Minibinder design against a Sphingomonas serralysin C-terminal domain protein

The target is the peptidase M10 serralysin C-terminal domain-containing protein from Sphingomonas sp. NBWT7.

Target sequence: MNGGSGNDTLLSSSGGGITRGGDGNDTIRGYGLVLGDAGSDTFVYDATSSYSGATIGDFTRGEDKMDLSALDIDYNNLSFIRAENYLVVFVVDDAGNYTGQGFAAKDVPFLLESDFLF

Starting binder sequence: QTIRERNLRRLAELYGEENAREILAENPNAVVPKFAANLSAEEVLRLAFELHRKSGGALFVDVRDQPVTEKRVLEIKKKYKVDRRRVQISIPPQ

Folding the sequences together gives this model.
């Protein structure tokens, strides 16, 4: 699925395809591999995503945002494991237990509170 | 050497100097432990989690020099009663 030029809103289906925002400032909901391409893009993770949710292939800190507002959490509910060029993000409830929700970002060594929308 | 200067140096080893400054700006009370080379990944993580619990600051721990997998890290996290919130762990390539 490709958004092309312009500021697009994309919703990918489950099942592992590639979703691209293309040029422009895009809002992308997805499973599988998700690419914002050029522009300041917003990647949305909704409450129904599984552990094998989106892998964001080209997140750019300072330009793109991770929108977790649908989860009713804040940055304190996140935990991270970095291996080589992948950062795996885990959601943690207020008791410190994993919820099973999460996603991955390629070529991103860390994420800070400012990288998210809550 | 101050705590901030030590944390900046340790974060720079993990992320580079510019990124380390950004991390400390958002996390001035960060916990960035460094342990003796003879400790296992499990011992390092256990001690790091204890410091995290006591301080309450965001934890950044480097175990890239250990033969540890993501699966093993998750097992270690499950084994101990740890606060998993605001924890960033760097492990070696898989």
């Amino acid at each position: 699925m490709n958004g092309g030029s312009g500021n697009d809103t994309l919703l990918s289906s489950s099942g592992g395809g590639i979703t691209r925002g293309g040029d422009g400032n895009d809002t992308i909901r997805g499973y599988g591999l998700v690419l914002g391409d050029a522009g300041s893009d917003t990647f949305v993770y909704d409450a129904t995503s599984s552990y094998s949710g989106a892998t964001i292939g080209d997140f750019t800190r300072g330009e793109d945002k991770m929108d977790l507002s649908a989860l009713d959490i804040d940055y304190n509910n996140l935990s991270f494991i970095r291996a080589e060029n992948y950062l795996v993000v885990f959601v943690v409830d207020d008791a410190g237990n994993y919820t099973g929700q999460g996603f991955a970002a390629k070529d991103v060594p860390f994420l800070l509170e400012s990288d998210f929308l809550f | 050497q101050t705590i901030r200067e030590r944390n900046l140096r340790r974060l720079a080893e993990l992320y580079g100097e510019e990124n380390a400054r950004e991390i400390l700006a958002e996390n001035p009370n960060a916990v960035v432990p460094k342990f003796a080379a003879n400790l296992s990944a499990e011992e390092v993580l256990r001690l790091a989690f204890e410091l995290h619990r006591k301080s309450g600051g965001a934890l950044f721990v480097d175990v890239r020099d250990q033969p540890v997998t993501e699966k093993r890290v998750l097992e270690i996290k499950k084994k101990y009663k740890v606060d998993r919130r605001r924890v960033q762990i760097s492990i070696p390539p898989q």

All structures and binding changes described here are computational predictions, not experimental observations.

Step 1 combines N19D, V31I and K81P. The binder's Asn19, in helix 2, rests against target Phe110, while its loop residues Val31 and Lys81 make no lasting contact. Our model suggests that the combination hinders recognition of the target, so the starting design remains the current lead. Asp19 still meets Phe110 and the other new residues stay unengaged, but several contacts with target Tyr98 disappear. The contacts do not reveal which substitution is responsible.

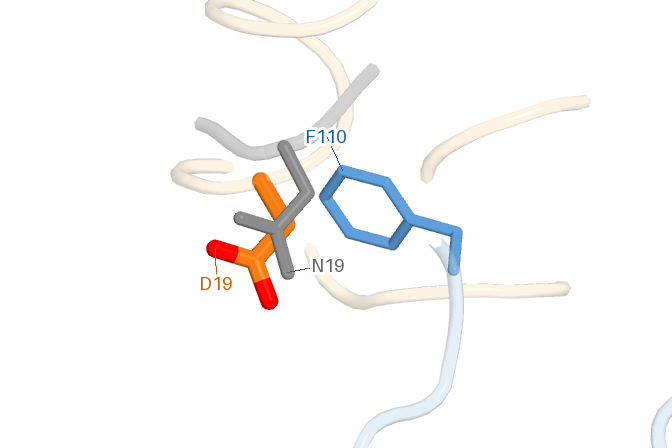
N19D beside target Phe110, with the old side chain in gray, the new one in orange and the target in blue. Each close-up shows one of several predicted models, with close polar atoms joined by dashes; the text counts only contacts that most of the models share.

Step 2 combines N19D with E70I and S90D. Binder Asn19 touches target Phe110, Glu70 in helix 4 lies against target Ile81, and Ser90 in strand 2 against target Arg82. The predicted effect on binding is favorable, and all three substitutions carry forward. Each position keeps its partner, and Asp90 adds a salt bridge to Arg82. That charge pair and a more hydrophobic neighbor for Ile81 are both plausible contributors, though neither is tested alone.

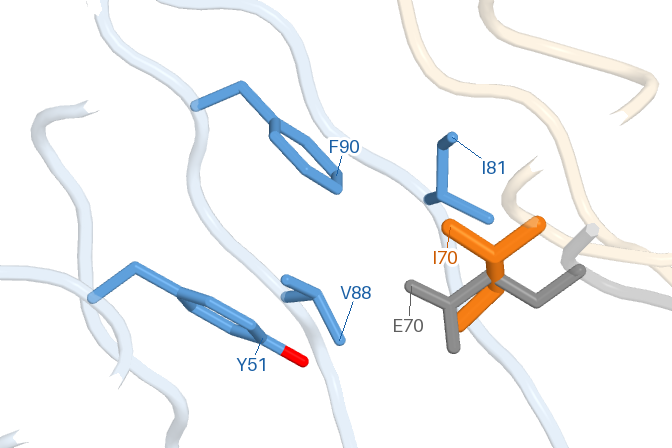
E70I among target Tyr51, Ile81, Val88 and Phe90.

Step 3 makes R84K in the binder loop before strand 2, where Arg84 leans on target Val92. The variant probably binds about as strongly, according to the model, and is not kept. Lys84 only grazes target Val92 and Gly96, which suggests that the arginine's packing contributes little.

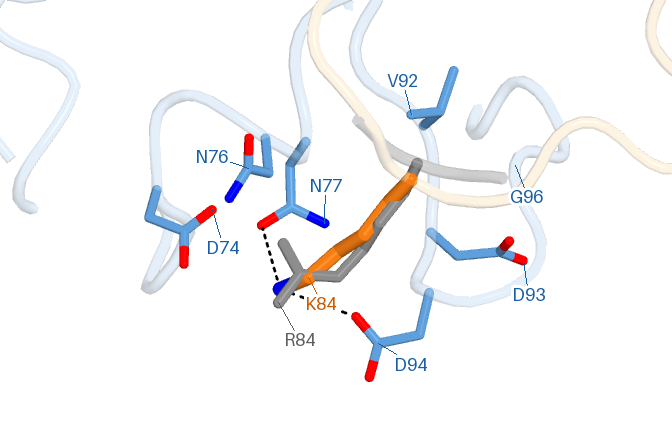
R84K with nearby target residues, including Val92, Asp94 and Gly96.

Step 4 tries R84N, again replacing the arginine that touches target Val92. In the model this looks like a better binder, and it becomes the current lead. Asn84 hydrogen bonds through its backbone to target Ser79, bonds to the backbone of target Gly96, and both bonds to and packs against target Tyr98. A short amide seems to fit this polar site more closely than the long side chain of arginine or lysine.

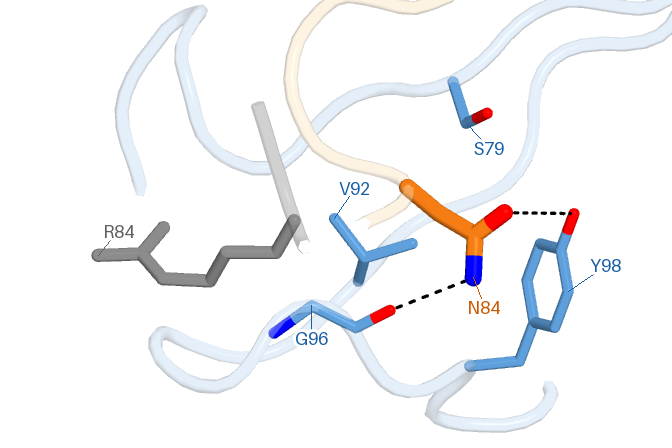
R84N with target Ser79, Val92, Gly96 and Tyr98, the old binder overlaid on the new pose.

Step 5 changes three binder loop residues with D83N, R86S and P93E. Asp83 brushes target Gly96, and Pro93 rests on target Glu84. Arg86 lies against target Tyr75 and Asn76, hydrogen bonds to the latter, and pairs its backbone with target Leu78. Our model suggests that the set impairs recognition, and it is dropped. Asn83 has no stable partner, Ser86 retains Tyr75 but loses Asn76 and Leu78, and Glu93 sits near the like-charged Glu84. Either the lost loop contacts or charge repulsion could account for this.

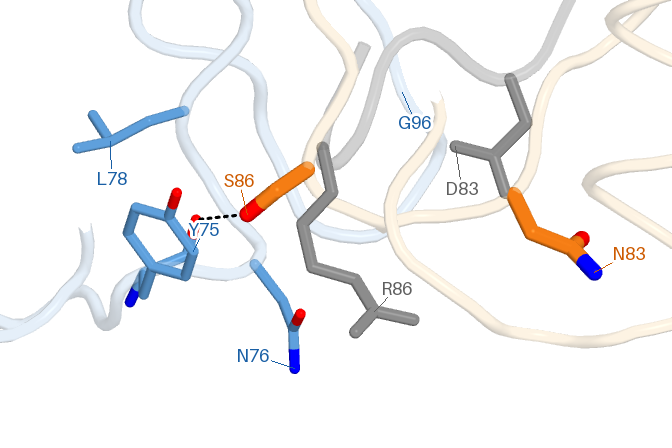
R86S and D83N with target Tyr75, Asn76, Leu78 and Gly96.

Step 6 combines Y15L, L74F and I91E. Binder Tyr15, in helix 1, covers target Pro109 and Phe110, and Leu74, in helix 4, meets target Tyr98. Ile91, just past strand 2, sits against target Ile81 and Ala83 and pairs its backbone with target Arg82. The computed effect on binding is strongly unfavorable, so the current lead stands. The binder docks differently, with Leu15 on Phe110, Phe74 on target Val88 and Ala104, and Glu91 disengaged. Placing a charge on a hydrophobic patch is a likely cause, but the other substitutions may share the blame.

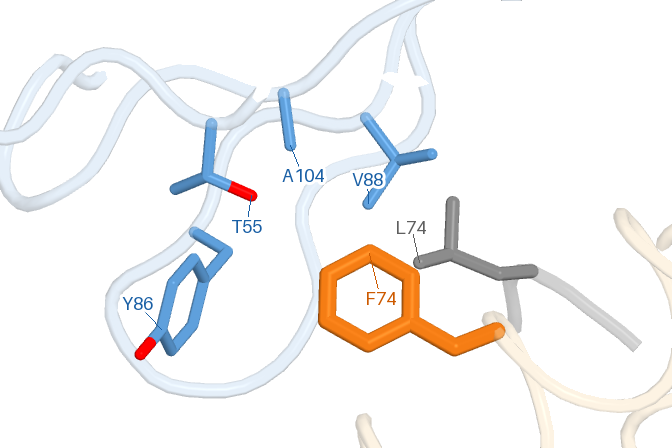
L74F with target Thr55, Tyr86, Val88 and Ala104, the old binder overlaid on the new pose.

Step 7 replaces three acidic binder residues through E22R, E26V and D90S. In helix 2, Glu22 forms a salt bridge with target Arg61, Glu26 hydrogen bonds to target Glu113 and Ser114, and both touch target Leu112. Asp90 pairs with target Arg82. The variant is predicted to bind less strongly and is set aside. Arg22 now faces the positive Arg61, Val26 keeps only Leu112, and Ser90 hardly reaches Arg82. The loss of complementary charges and hydrogen bonds probably adds up.

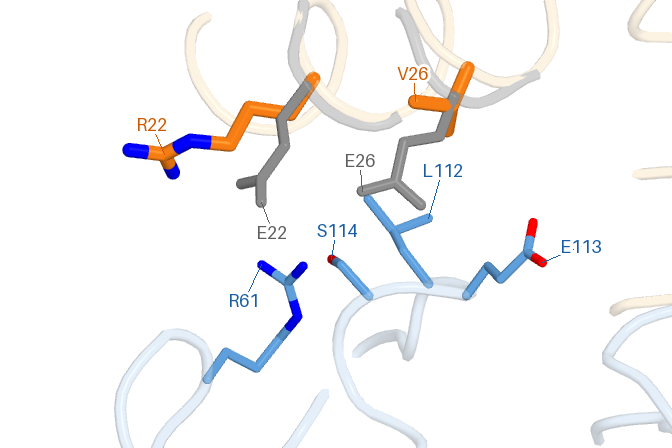
E26V and E22R with target Arg61, Leu112, Glu113 and Ser114.

Step 8 makes R86N, at the binder arginine that engages target Tyr75, Asn76 and Leu78. In the model it looks like neither a better nor a worse binder than the current lead, which is retained. Asn86 preserves the packing on Tyr75, the hydrogen bond to Asn76 and the backbone pairing with Leu78. These contacts apparently matter more here than a positive charge.

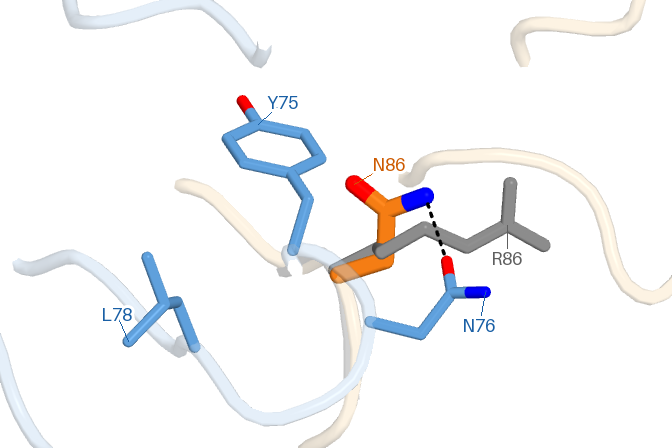
R86N beside target Tyr75, Asn76 and Leu78.

Step 9 places I89D in binder strand 2, where the Ile89 backbone pairs with those of target Phe80 and Arg82. Our model suggests that this greatly hinders recognition, and it is rejected. The binder shifts to another pose, leaving Asp89 without a lasting contact. Backbone bonds can still depend on the side chain: isoleucine favors a β-strand much more than aspartate does, so the substitution may unsettle the pairing.

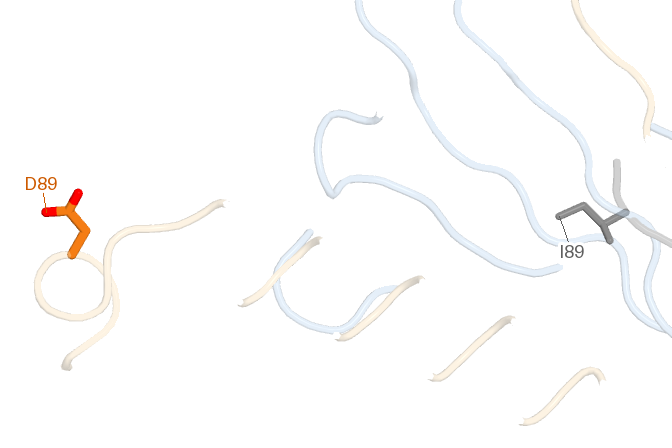
I89D with the old binder overlaid on the new pose and no target residue close enough to draw.

Step 10 introduces N27Y at a binder loop residue that only skims target Tyr75 and Leu112. The predicted effect on binding is unfavorable, and Asn27 stays. Tyr27 packs against both and hydrogen bonds to Tyr75, but binder Glu26 loses its bond to the target Ser114 backbone, and binder Asn84 its backbone pairing with target Gly96. The larger ring may gain local contacts at the expense of the fit elsewhere.

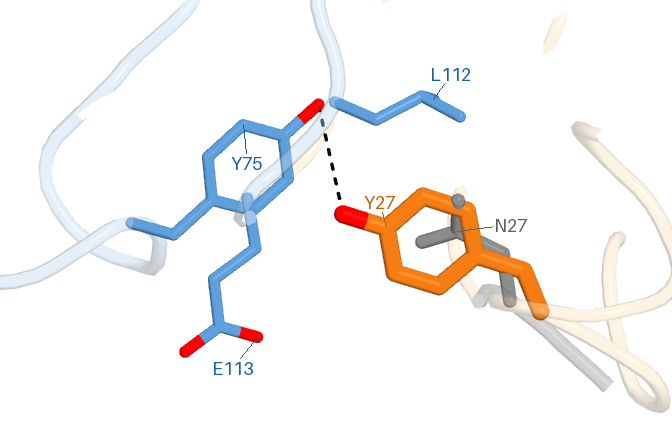
N27Y near target Tyr75, Leu112 and Glu113.

Step 11 makes R85F. Arg85, in the binder loop before strand 2, lies across target Asn76, Val92, Asp94 and Gly96 and hydrogen bonds to the Asp94 backbone. The variant is expected to bind far less strongly and is discarded. Phe85 retains only Asn76, and helix 4 loses contacts with target Tyr98. A rigid, nonpolar ring probably cannot replace a long hydrogen bond donor beside this acidic target loop.

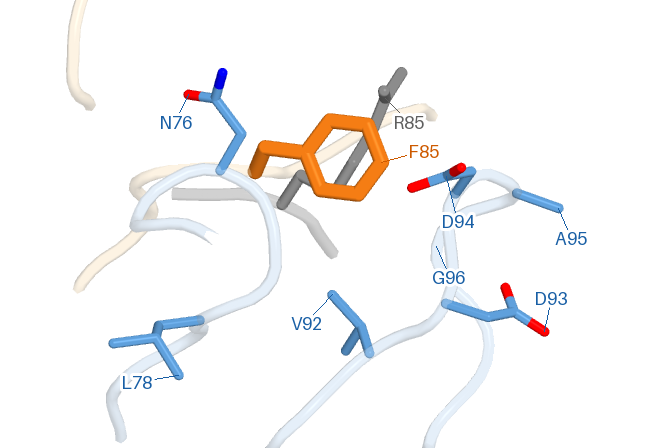
R85F with target Asn76, Leu78 and the stretch from Val92 to Gly96.

Step 12 tests V87F in binder strand 2, where the Val87 backbone hydrogen bonds to target Ser79 and Phe80. The modelled variant looks like a worse binder than the current lead, so valine stays. Phe87 keeps the Phe80 bond but loses Ser79, and nearby binder Asn84 loses its backbone bonds to Ser79 and target Gly96. The added bulk may push the preceding loop out of place.

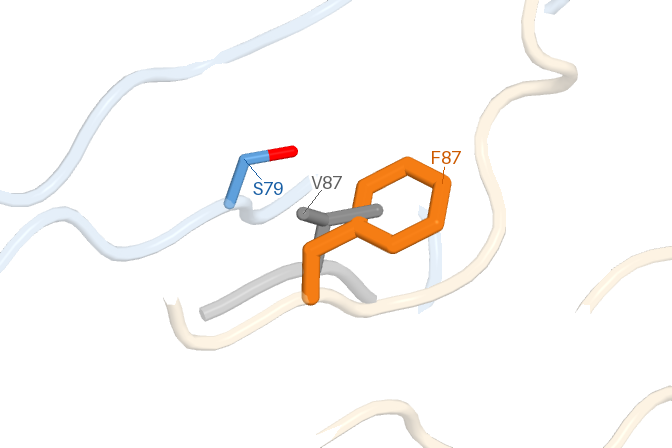
V87F next to target Ser79.

Step 13 combines N84G, R86H and D90E. Binder Asn84 bonds to target Ser79, Gly96 and Tyr98, Arg86 engages target Tyr75, Asn76 and Leu78, and Asp90 pairs with target Arg82. Our model suggests that the set weakens recognition, and it is not adopted. Glu90 maintains the salt bridge, but Gly84 makes only glancing contacts, and His86 meets Tyr75 and target Phe80 while giving up Asn76 and Leu78. The lost loop hydrogen bonds are the likelier cause, although no substitution is isolated.

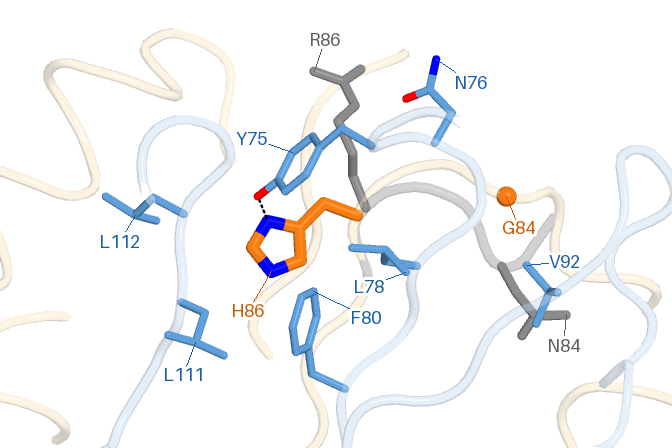
N84G and R86H with target residues including Tyr75, Asn76, Leu78, Phe80 and Val92, the old binder overlaid on the new pose.

Step 14 makes Q88E in binder strand 2. Gln88 nestles against target Phe80 and Phe110 and hydrogen bonds to the backbone of target Pro109. The computed effect on binding is strongly unfavorable, and glutamine is kept. Glu88 holds on to Phe80 alone. Glutamate has nearly the same shape, but it cannot donate a hydrogen bond to a backbone carbonyl, and its charge is probably costly among aromatic rings.

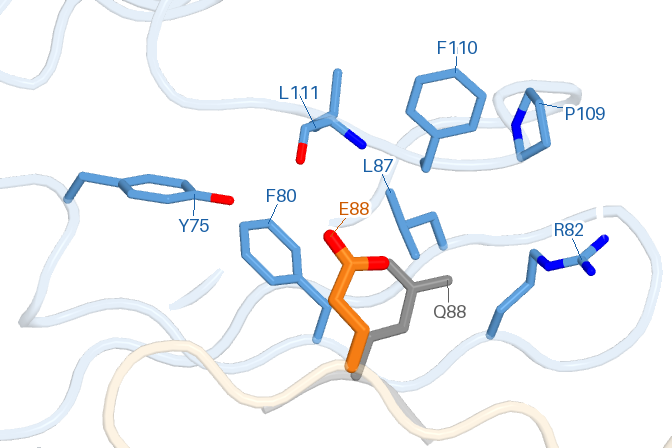
Q88E among target residues including Phe80, Pro109 and Phe110.

Step 15 tries E26Y in binder helix 2, where Glu26 rests on target Leu112 and hydrogen bonds to target Ser114 and the Glu113 backbone. By prediction, the variant probably binds about as strongly, and the current lead is unchanged. Tyr26 lies along the same residues and keeps a hydrogen bond to Ser114. Broader packing may offset the lost backbone bonds, so a negative charge seems dispensable here.

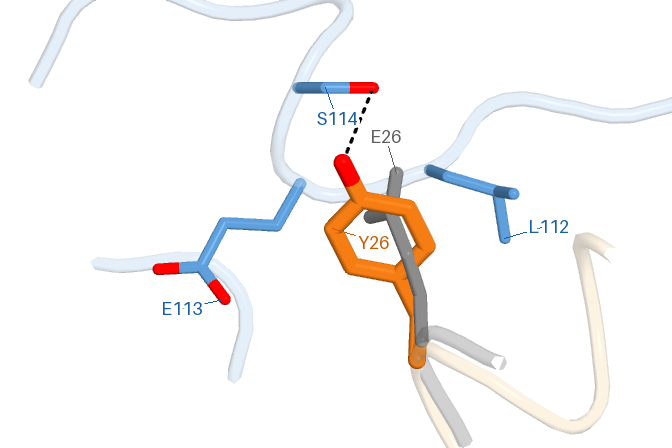
E26Y alongside target Leu112, Glu113 and Ser114.

Step 16 puts V73R into binder helix 4, where Val73 contacts target Ile81. In the model it looks like a much worse binder than the current lead and is rejected. The variant cannot be placed reliably on the target, so its contacts are unknown. A long, charged side chain presumably suits this hydrophobic spot poorly.

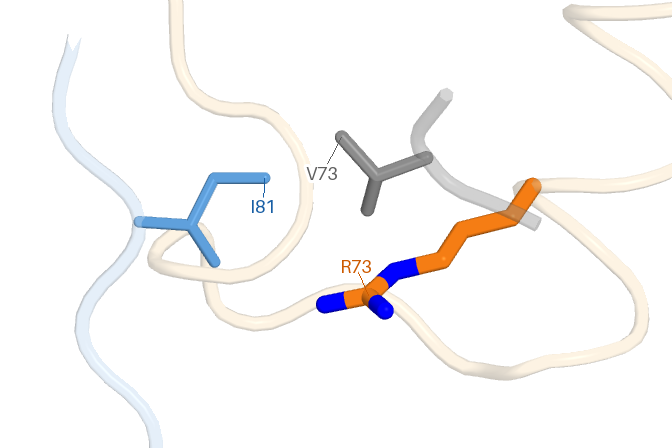
V73R near target Ile81, the variant overlaid on the earlier design's pose.

Step 17 makes R85Q, replacing the binder arginine that spans target Asn76, Val92, Asp94 and Gly96. Our model suggests that this hinders recognition, and Arg85 remains. Gln85 merely brushes target Asn76, Leu78 and Ser79, and helix 4 again loses contacts with target Tyr98. Together with R85F, this implies that neither polarity nor bulk is enough, and that arginine's reach and charge probably matter.

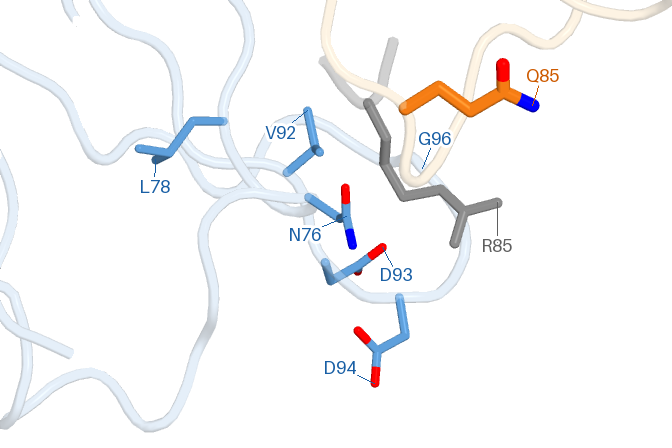
R85Q with target residues including Asn76, Val92, Asp94 and Gly96.

Step 18 combines E26D, R85T and D90K. Binder Glu26 engages target Leu112 through Ser114, Arg85 reaches the target loop around Asp94, and Asp90 forms its salt bridge with target Arg82. The predicted effect on binding is strongly unfavorable, and none is kept. No trustworthy complex emerges to explain why. Shorter side chains at 26 and 85, and a lysine facing the positive Arg82, could all contribute.

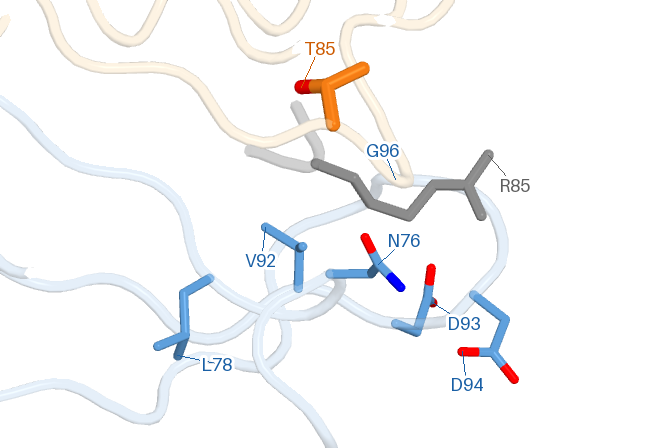
R85T with target residues including Asn76, Val92 and Asp94, the variant overlaid on the earlier design's pose.

The best design overall comes from step 4. It carries N19D, E70I, R84N and S90D, and is predicted to bind far better than the starting design, with a confidently modelled interface.

Final binder sequence: QTIRERNLRRLAELYGEEDAREILAENPNAVVPKFAANLSAEEVLRLAFELHRKSGGALFVDVRDQPVTIKRVLEIKKKYKVDNRRVQIDIPPQ

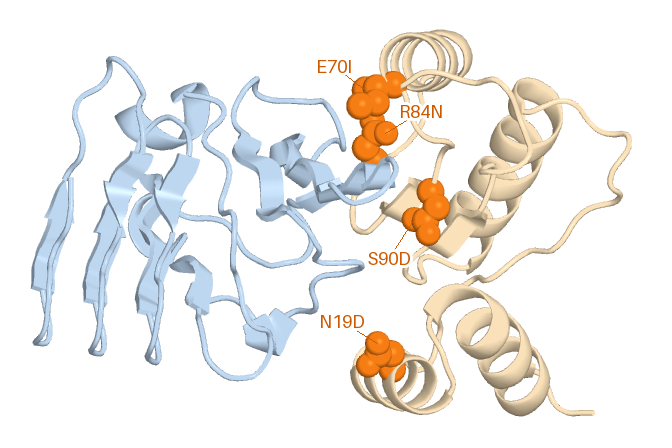
The whole final complex, with the target in pale blue, the binder in pale orange and the side chains that differ from the start as orange spheres.

The predictions favor a binder whose residues 86 to 91 pair their backbone with the target from Leu78 to Arg82. Along that binder segment they prefer the β-branched Val87 and Ile89, and a neutral hydrogen bond donor, Gln88, beside target Phe80 and Phe110. In the preceding loop they favor asparagine at 84 for target Ser79, Gly96 and Tyr98, and arginine at 85 to reach target Asp94, while 86 accepts arginine or asparagine.

Target Ile81 appears best covered by hydrophobic side chains at binder positions 70, 73 and 91, and target Arg61 and Arg82 by acidic ones at 22 and 90, though of these only 73 is tested alone. Binder position 26 takes glutamate or tyrosine, either of which reaches target Ser114. The predictions argue against new charges on the hydrophobic contacts or at binder positions 88 and 89, like charges facing the target's arginines, and aromatic rings in place of binder Asn27, Arg85 or Val87.